The target is SsgA, a sporulation and cell division protein from an unclassified Streptomyces. Its binding site spans strands and loops rich in aromatic and acidic residues, along with a largely nonpolar helical stretch near the C-terminus.

Target sequence: MITLPIDLELILGRGHVRPLEGSELIYEPDDPYAVVMVTRDEMHGTVQVWTFARDLLTDGLARQLEPRTGGDVRVWRCNPVEVHITLDSPDGRCELHAIADDIDQFLTLTYAAVPLCHEMDGVDMDRELAAIMGGTA

The starting design is a 63-residue minibinder: QTYFSYSFDSFNFKRELDSAESIFQALQFVKKMMKDPKLKKEAKYLFFYVLKQWRKYKKAQAQ

The predicted pose of the binder on its target:
């Protein structure tokens, strides 16, 4: 499991931001396509957990414009230093800025553990499906 | 367990999987998706989500 503390800012509108101290990114090789972002709001004592594709972060670092496609999570590089993350779901909606170098560092660690195009290595999907569906008591 | 949405490139799955029956139904859906070449990438994402929910379910049963 890879865990990296990251600097996140919650965008409140009208030029106001709030730091979300203690936030982190998590990668587990057992779920090789996904990353977990934990947002901590110390003011309210709340924690939210977001799971989304690793590729969204990777593509977001390279994309300078907000993606057209409608997903709950959208990621793009809004300036040379920052990455913008829009989170929109029934559980909550927020817009965040993260430091691009933090995202890049995290992704580098995850790709060292599970390289691109190797996410299925050692996985027999048919065997796993059969074990769950037909033979396990 | 906290309900969270998954968001993958162009495909989202938001079904809560907290029972053996719901996990089994989701696996049937994965098998159907794997038959469609246009959905193979999304099927892999959903497969690992279902596996994670299954492991969590099994761990809870062992407690």
């Amino acid at each position: 499991m890879i865990t990296l503390p990251i600097d996140l800012e919650l965008i409140l509108g009208r030029g106001h931001v709030r730091p979300l101290e203690g936030s982190e990114l998590i990668y587990e090789p057992d779920d090789p396509y996904a990353v977990v972002m934990v947002t901590r709001d110390e003011m309210h004592g709340t924690v939210q957990v977001w799971t989304f594709a690793r590729d969204l972060l990777t593509d977001g670092l390279a994309r300078q414009l907000e993606p057209r496609t409608g997903g709950d999570v959208r990621v793009w590089r809004c300036n040379p230093v920052e990455v913008h993350i829009t989170l929109d779901s029934p559980d909550g909606r927020c817009e965040l800025h993260a430091i691009a170098d933090d995202i890049d560092q995290f992704l580098t660690l995850t790709y060292a553990a599970v390289p691109l195009c190797h996410e299925m290595d050692g996985v027999d999907m048919d065997r796993e499906l059969a074990a769950i569906m037909g033979g396990t008591a | 367990q906290t309900y969270f949405s998954y968001s993958f490139d162009s495909f989202n799955f938001k079904r809560e999987l907290d029972s053996a029956e719901s996990i089994f139904q989701a696996l049937q859906f994965v098998k159907k998706m794997m038959k469609d070449p246009k959905l193979k990438k999304e099927a892999k994402y959903l497969f690992f989500y279902v596996l994670k929910q299954w492991r969590k379910y099994k761990k809870a049963q062992a407690q």

All structures and outcomes here are computed, with each effect drawn from a comparison of predicted interfaces rather than from measurement. Each round changes the binder and is compared with the template, the best design so far.

## Round 1

The predicted effect of Tyr45→Phe on binding is positive. In binder helix 2, Tyr45 lies against target Tyr33 and hydrogen-bonds to Asp55. Phe45 gives up that bond but adds target Ala34, Phe52 and Ala53, suggesting that a ring without a hydroxyl settles better into this nonpolar patch. The binder's Gln1 and Tyr3 also gain backbone hydrogen bonds to target Val49 and Thr51. This variant becomes the template.

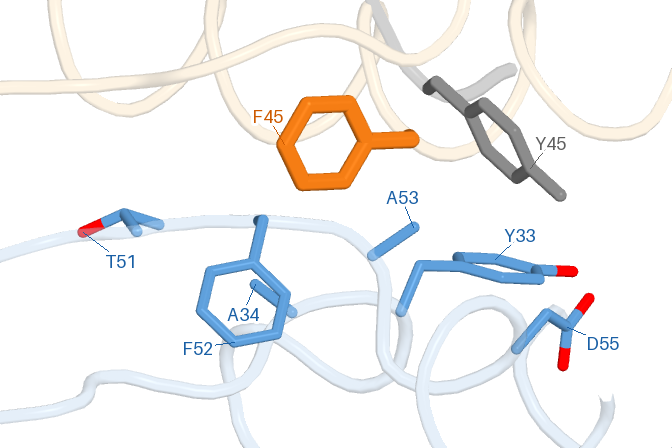
Tyr45→Phe is shown near target Tyr33, Ala34, Phe52, Ala53 and Asp55, with the old side chain gray, the new one orange and target residues blue. In every panel, a dashed line is a polar contact in that particular model; some don't hold up in repeat predictions, and the text doesn't count them.

## Round 2

Gln1→Trp/Phe45→Met renders the binder less sticky in the model, and is dropped. At the N-terminus, Trp1 loses the backbone bonds to target Val49 and Thr51. Flexible Met45 keeps target Tyr33 and Ala53 but loses Ala34 and Phe52. The pose also shifts, and either change could be responsible.

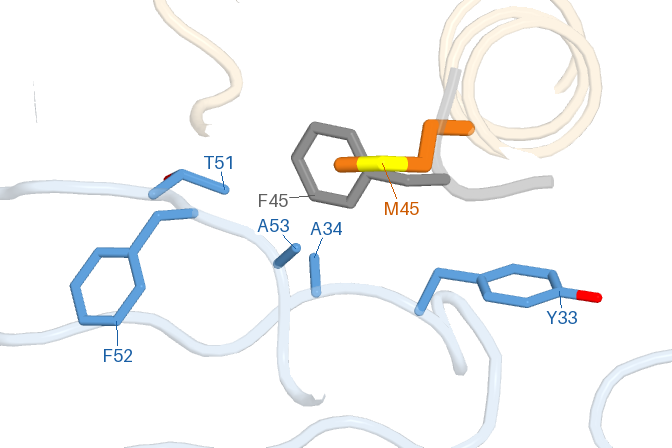
Phe45→Met is shown near target Tyr33, Ala34, Phe52 and Ala53.

## Round 3

With Gln28→Glu, the binder likely ranks alongside the template, which stays in place. Gln28, in helix 1, has no consistent partner, and Glu28 only grazes target Met133, so the new charge appears to matter little.

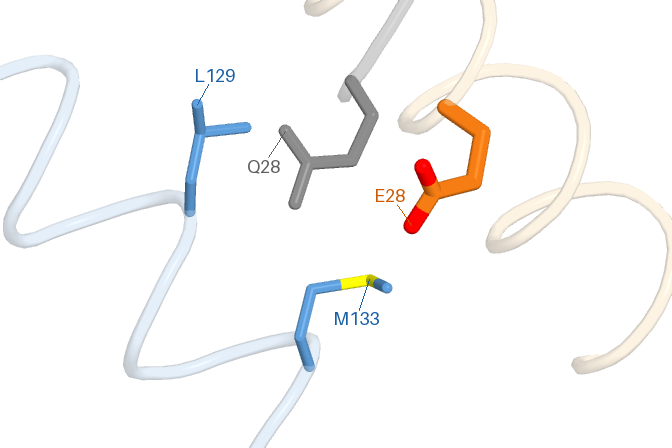
Gln28→Glu is shown near target Leu129 and Met133.

## Round 4

In the Tyr6→Met variant, the predicted hold on the target is unchanged. Tyr6, in the binder's N-terminal loop, only brushes target Gly71, and Met6 makes no lasting contact. The ring seems dispensable, though the template retains it.

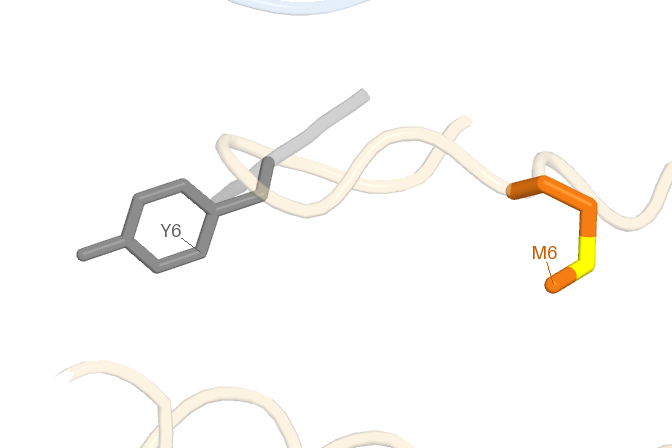
Tyr6→Met is shown with the old binder laid onto the new pose and no target residue close enough to draw.

## Round 5

Tyr3→Val leaves predicted affinity as is and is not adopted. Tyr3, in the same loop, contacts target Trp50, Asp72, Val73, Asp88 and Ser89, with a backbone bond to Thr51. The smaller valine makes only glancing contacts. New packing of binder Lys14 against target Pro90, and of binder Leu51 against target Ile132, may compensate.

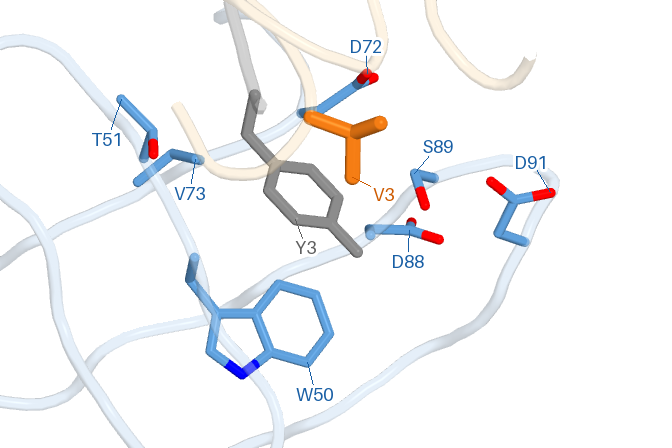
Tyr3→Val is shown near target Trp50, Thr51, Asp72, Val73 and Ser89.

## Round 6

The computed effect of Phe24→Val is neutral, so the template stands. Both side chains reach from helix 1 to target Met133, suggesting that this contact does not need a large ring.

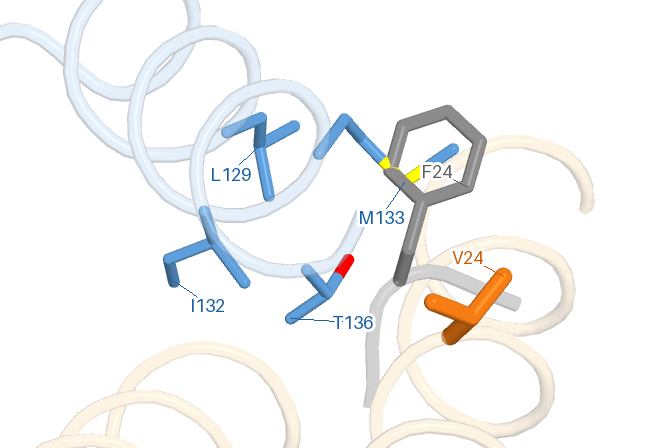
Phe24→Val is shown near target Leu129, Ile132, Met133 and Thr136.

## Round 7

Gln53→Asn is predicted to make the binder stickier, and is carried forward. It shortens a polar side chain in helix 2. Neither residue touches the target consistently, so the contacts do not explain the gain.

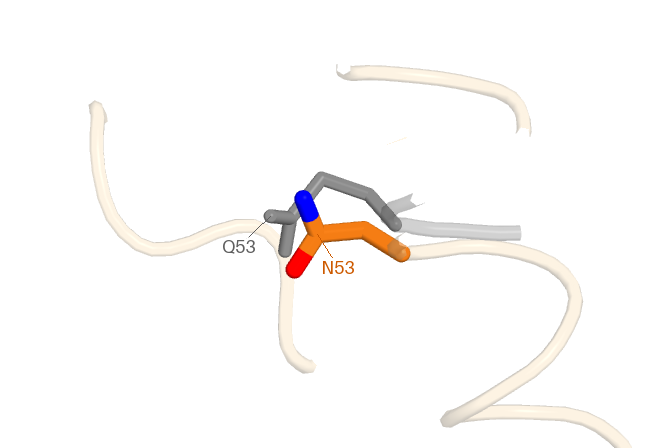
Gln53→Asn is shown with no target residue close enough to draw.

## Round 8

With Thr2→Asn, the binder likely ranks far below the template, and the change is rejected. Near the N-terminus, Thr2 skims target Thr51 and Asp72, whereas Asn2 forms a backbone bond with Val49 and rests against Trp50. These added contacts leave the large loss unexplained.

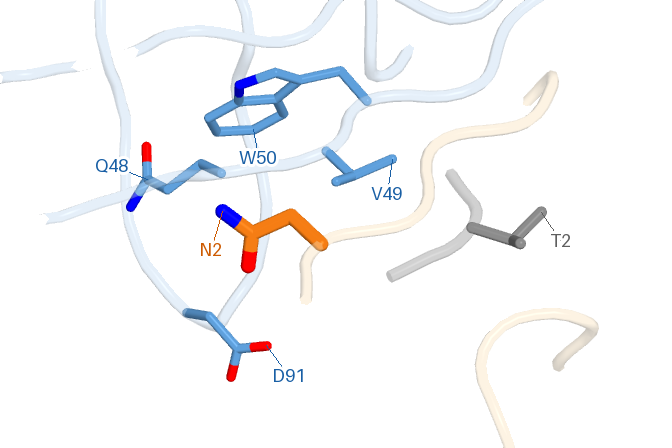
Thr2→Asn is shown near target Gln48, Val49 and Trp50, with the old binder laid onto the new pose.

## Round 9

In the Glu16→Pro/Gln28→Glu variant, the modelled hold is weaker, and neither change is kept. Pro16 removes a like-charge pairing between the binder's loop and target Asp91, which would ordinarily help. Position 28 loses its faint contact with target Met133. Proline may constrain the loop unfavorably, but its effect is not tested alone.

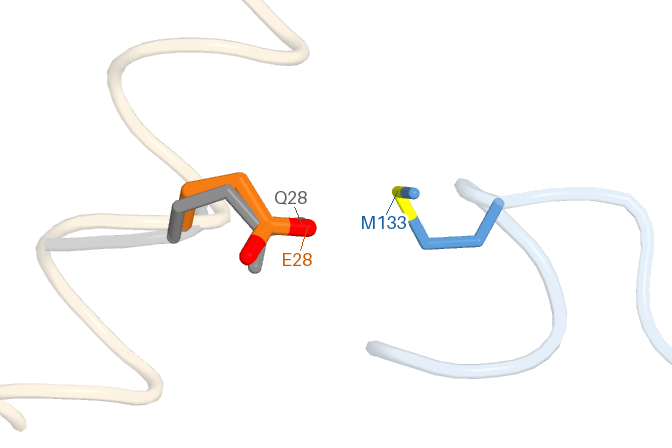
Gln28→Glu is shown near target Met133.

## Round 10

Arg15→Asn weakens predicted affinity, so the template keeps its arginine. This loop residue forms a salt bridge with target Asp72, while the shorter, uncharged asparagine finds no stable partner. Positive charge probably suits this acidic part of the site.

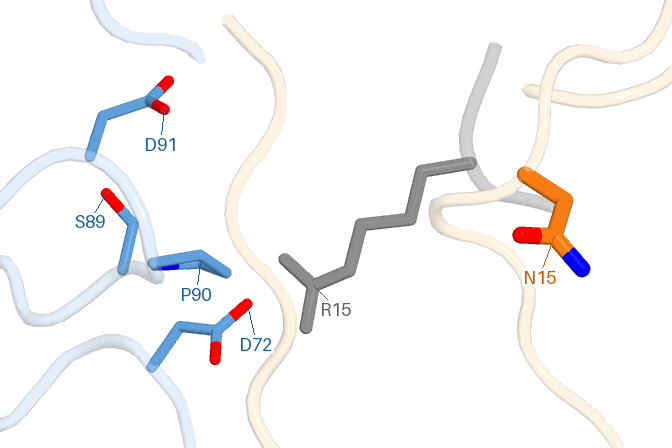
Arg15→Asn is shown near target Asp72, Ser89, Pro90 and Asp91.

## Round 11

The predicted effect of Leu27→Ala/Gln28→Glu is positive, and both changes enter the template. In helix 1, Leu27 contacts target Leu129, Ile132 and Met133, while Ala27 keeps only Met133. Position 28 now rests more fully against that methionine. Binder Val30 and Lys44 gain target Leu129 and Met125, respectively, although binder Lys52 loses its salt bridge to target Asp31. Less bulk at position 27 may let the helices seat better, but alanine is not tested without Glu28.

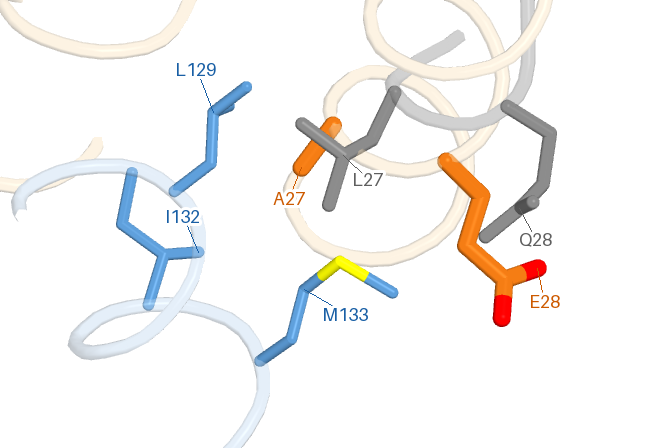
Leu27→Ala/Gln28→Glu is shown near target Leu129, Ile132 and Met133.

## Round 12

On the updated template, Thr2→Asn renders the binder no more or less sticky in the model, and is not kept. Light contacts with target Val49 and Thr51 give way to one with Val47, while binder Ser5 and Ser7 gain hydrogen bonds to target Asp72. The contrast with round 8 suggests that this change's effect depends on the rest of the design.

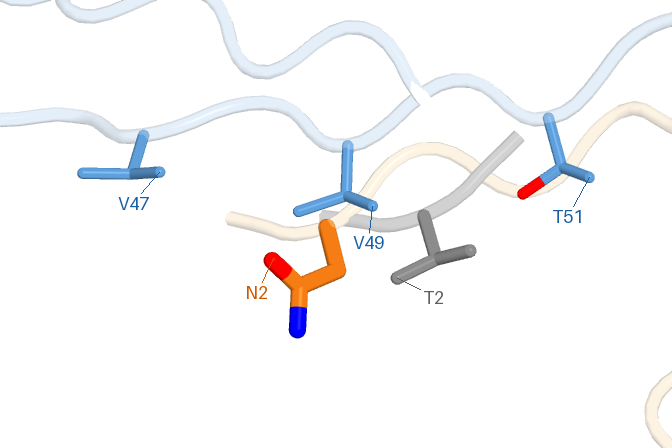
Thr2→Asn is shown near target Val47, Val49 and Thr51.

## Round 13

With Phe45→Leu/Phe48→Leu, the binder likely ranks far below the template, and the pair is discarded. In helix 2, Phe45 covers target Tyr33, Ala34, Phe52 and Ala53, and Phe48 covers Pro32, Tyr33, Met120 and Val123. With two leucines, the model cannot place the binder reliably. The broad rings probably anchor the interface, though their separate shares are unknown.

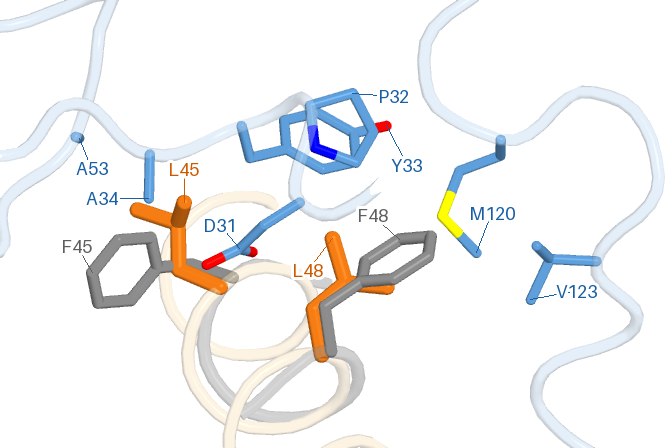
Phe45→Leu/Phe48→Leu is shown near target Pro32, Tyr33, Ala34, Ala53, Met120 and Val123.

## Round 14

In the Phe24→Gln variant, the predicted hold is stronger, making it the new template. Phe24 leans on target Met133, whereas Gln24 lies against Ile132 and hydrogen-bonds to its backbone. Neither a phenylalanine nor a valine side chain can make that bond, which may explain the gain. Binder Ala27 and Trp54 also pick up target Ile132 and Gly135, respectively, and the salt bridge from binder Lys52 to target Asp31 returns.

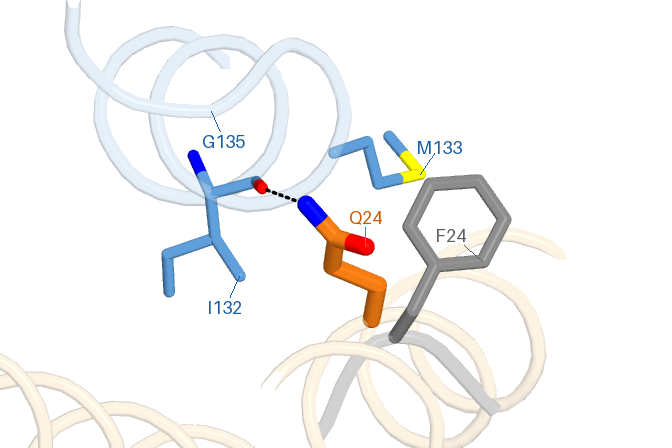
Phe24→Gln is shown near target Ile132, Met133 and Gly135.

## Round 15

Gln24→Phe/Phe47→Leu sharply weakens predicted affinity and is not adopted. Position 24 still meets target Ile132 but loses the hydrogen bond. In helix 2, Leu47 retains target Met125 and Leu129 but loses Val123 and Glu128. Restoring Phe24 simply undoes round 14, so the size of the drop suggests that reduced coverage at position 47 also contributes.

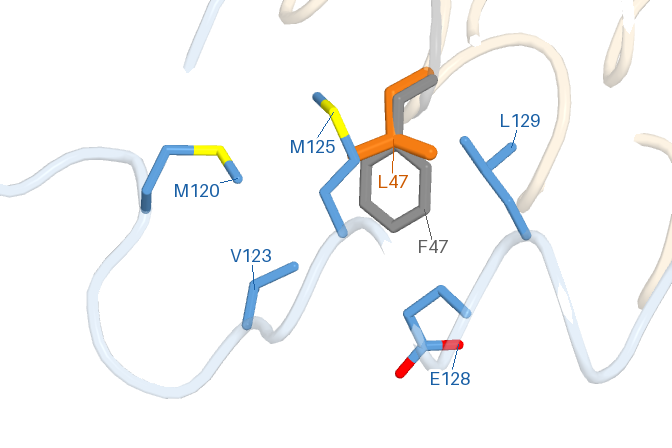
Phe47→Leu is shown near target Val123, Met125, Glu128 and Leu129.

## Round 16

The computed effect of Phe4→Tyr is neutral, and the template is retained. In the N-terminal loop, Phe4 grazes target Val49 and Thr51, and Tyr4 grazes only Val49. The added hydroxyl finds no evident partner.

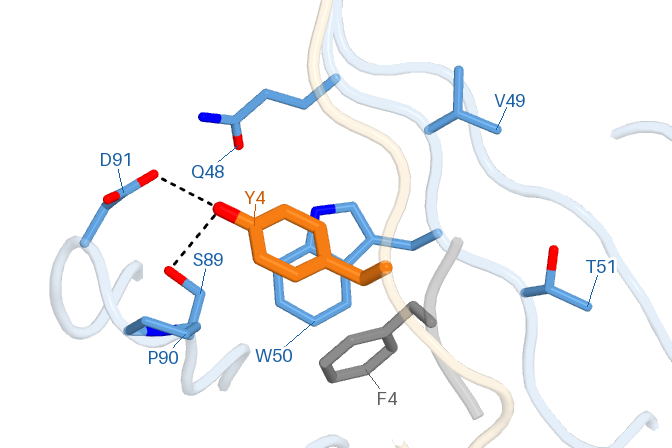
Phe4→Tyr is shown near target Gln48, Val49, Trp50 and Thr51.

## Final design

The best design is the round 14 template, which carries Phe24→Gln/Leu27→Ala/Gln28→Glu/Tyr45→Phe/Gln53→Asn. Its interface is modelled with confidence, and it is predicted to bind far better than the starting design.

Final sequence: QTYFSYSFDSFNFKRELDSAESIQQAAEFVKKMMKDPKLKKEAKFLFFYVLKNWRKYKKAQAQ

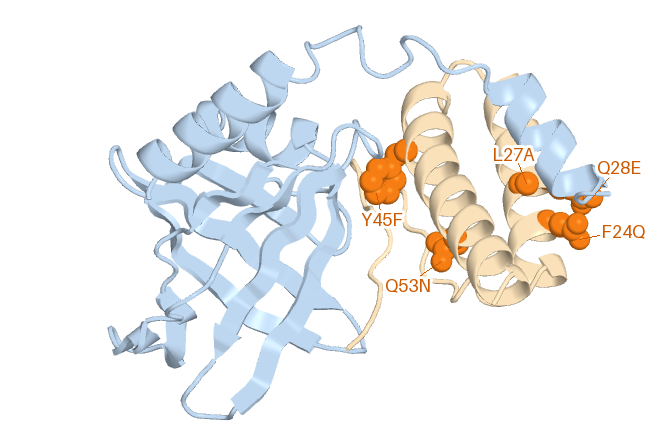
The final complex is shown with the target pale blue, the binder pale orange and the side chains that differ from the start as orange spheres.

## What the target wants

The predictions favor an aromatic core on binder helix 2. Phe45 and Phe48 cover the patch around target Tyr33, and Phe47 spans target Val123, Met125, Glu128 and Leu129. At position 45, phenylalanine is preferred to tyrosine.

On helix 1, they favor glutamine at position 24, which can bond to the backbone of target Ile132, and a small Ala27 together with Glu28 beside target Met133. Binder Val30 and Met34 add nonpolar contacts along the same target helix. Asn53, on helix 2, is favored for no visible reason.

Positive side chains complement the acidic parts of the site. In the final model, binder Lys14, Lys41 and Lys52 pair with target Asp72, Asp55 and Asp31, respectively, although these lysines are untested.

The predictions argue against removing the charge of binder Arg15 and against replacing the core rings with aliphatic side chains, though such replacements are tested only in paired changes. Binder positions 3, 4 and 6 tolerate the changes tried without gain, while Asn2 is at best neutral.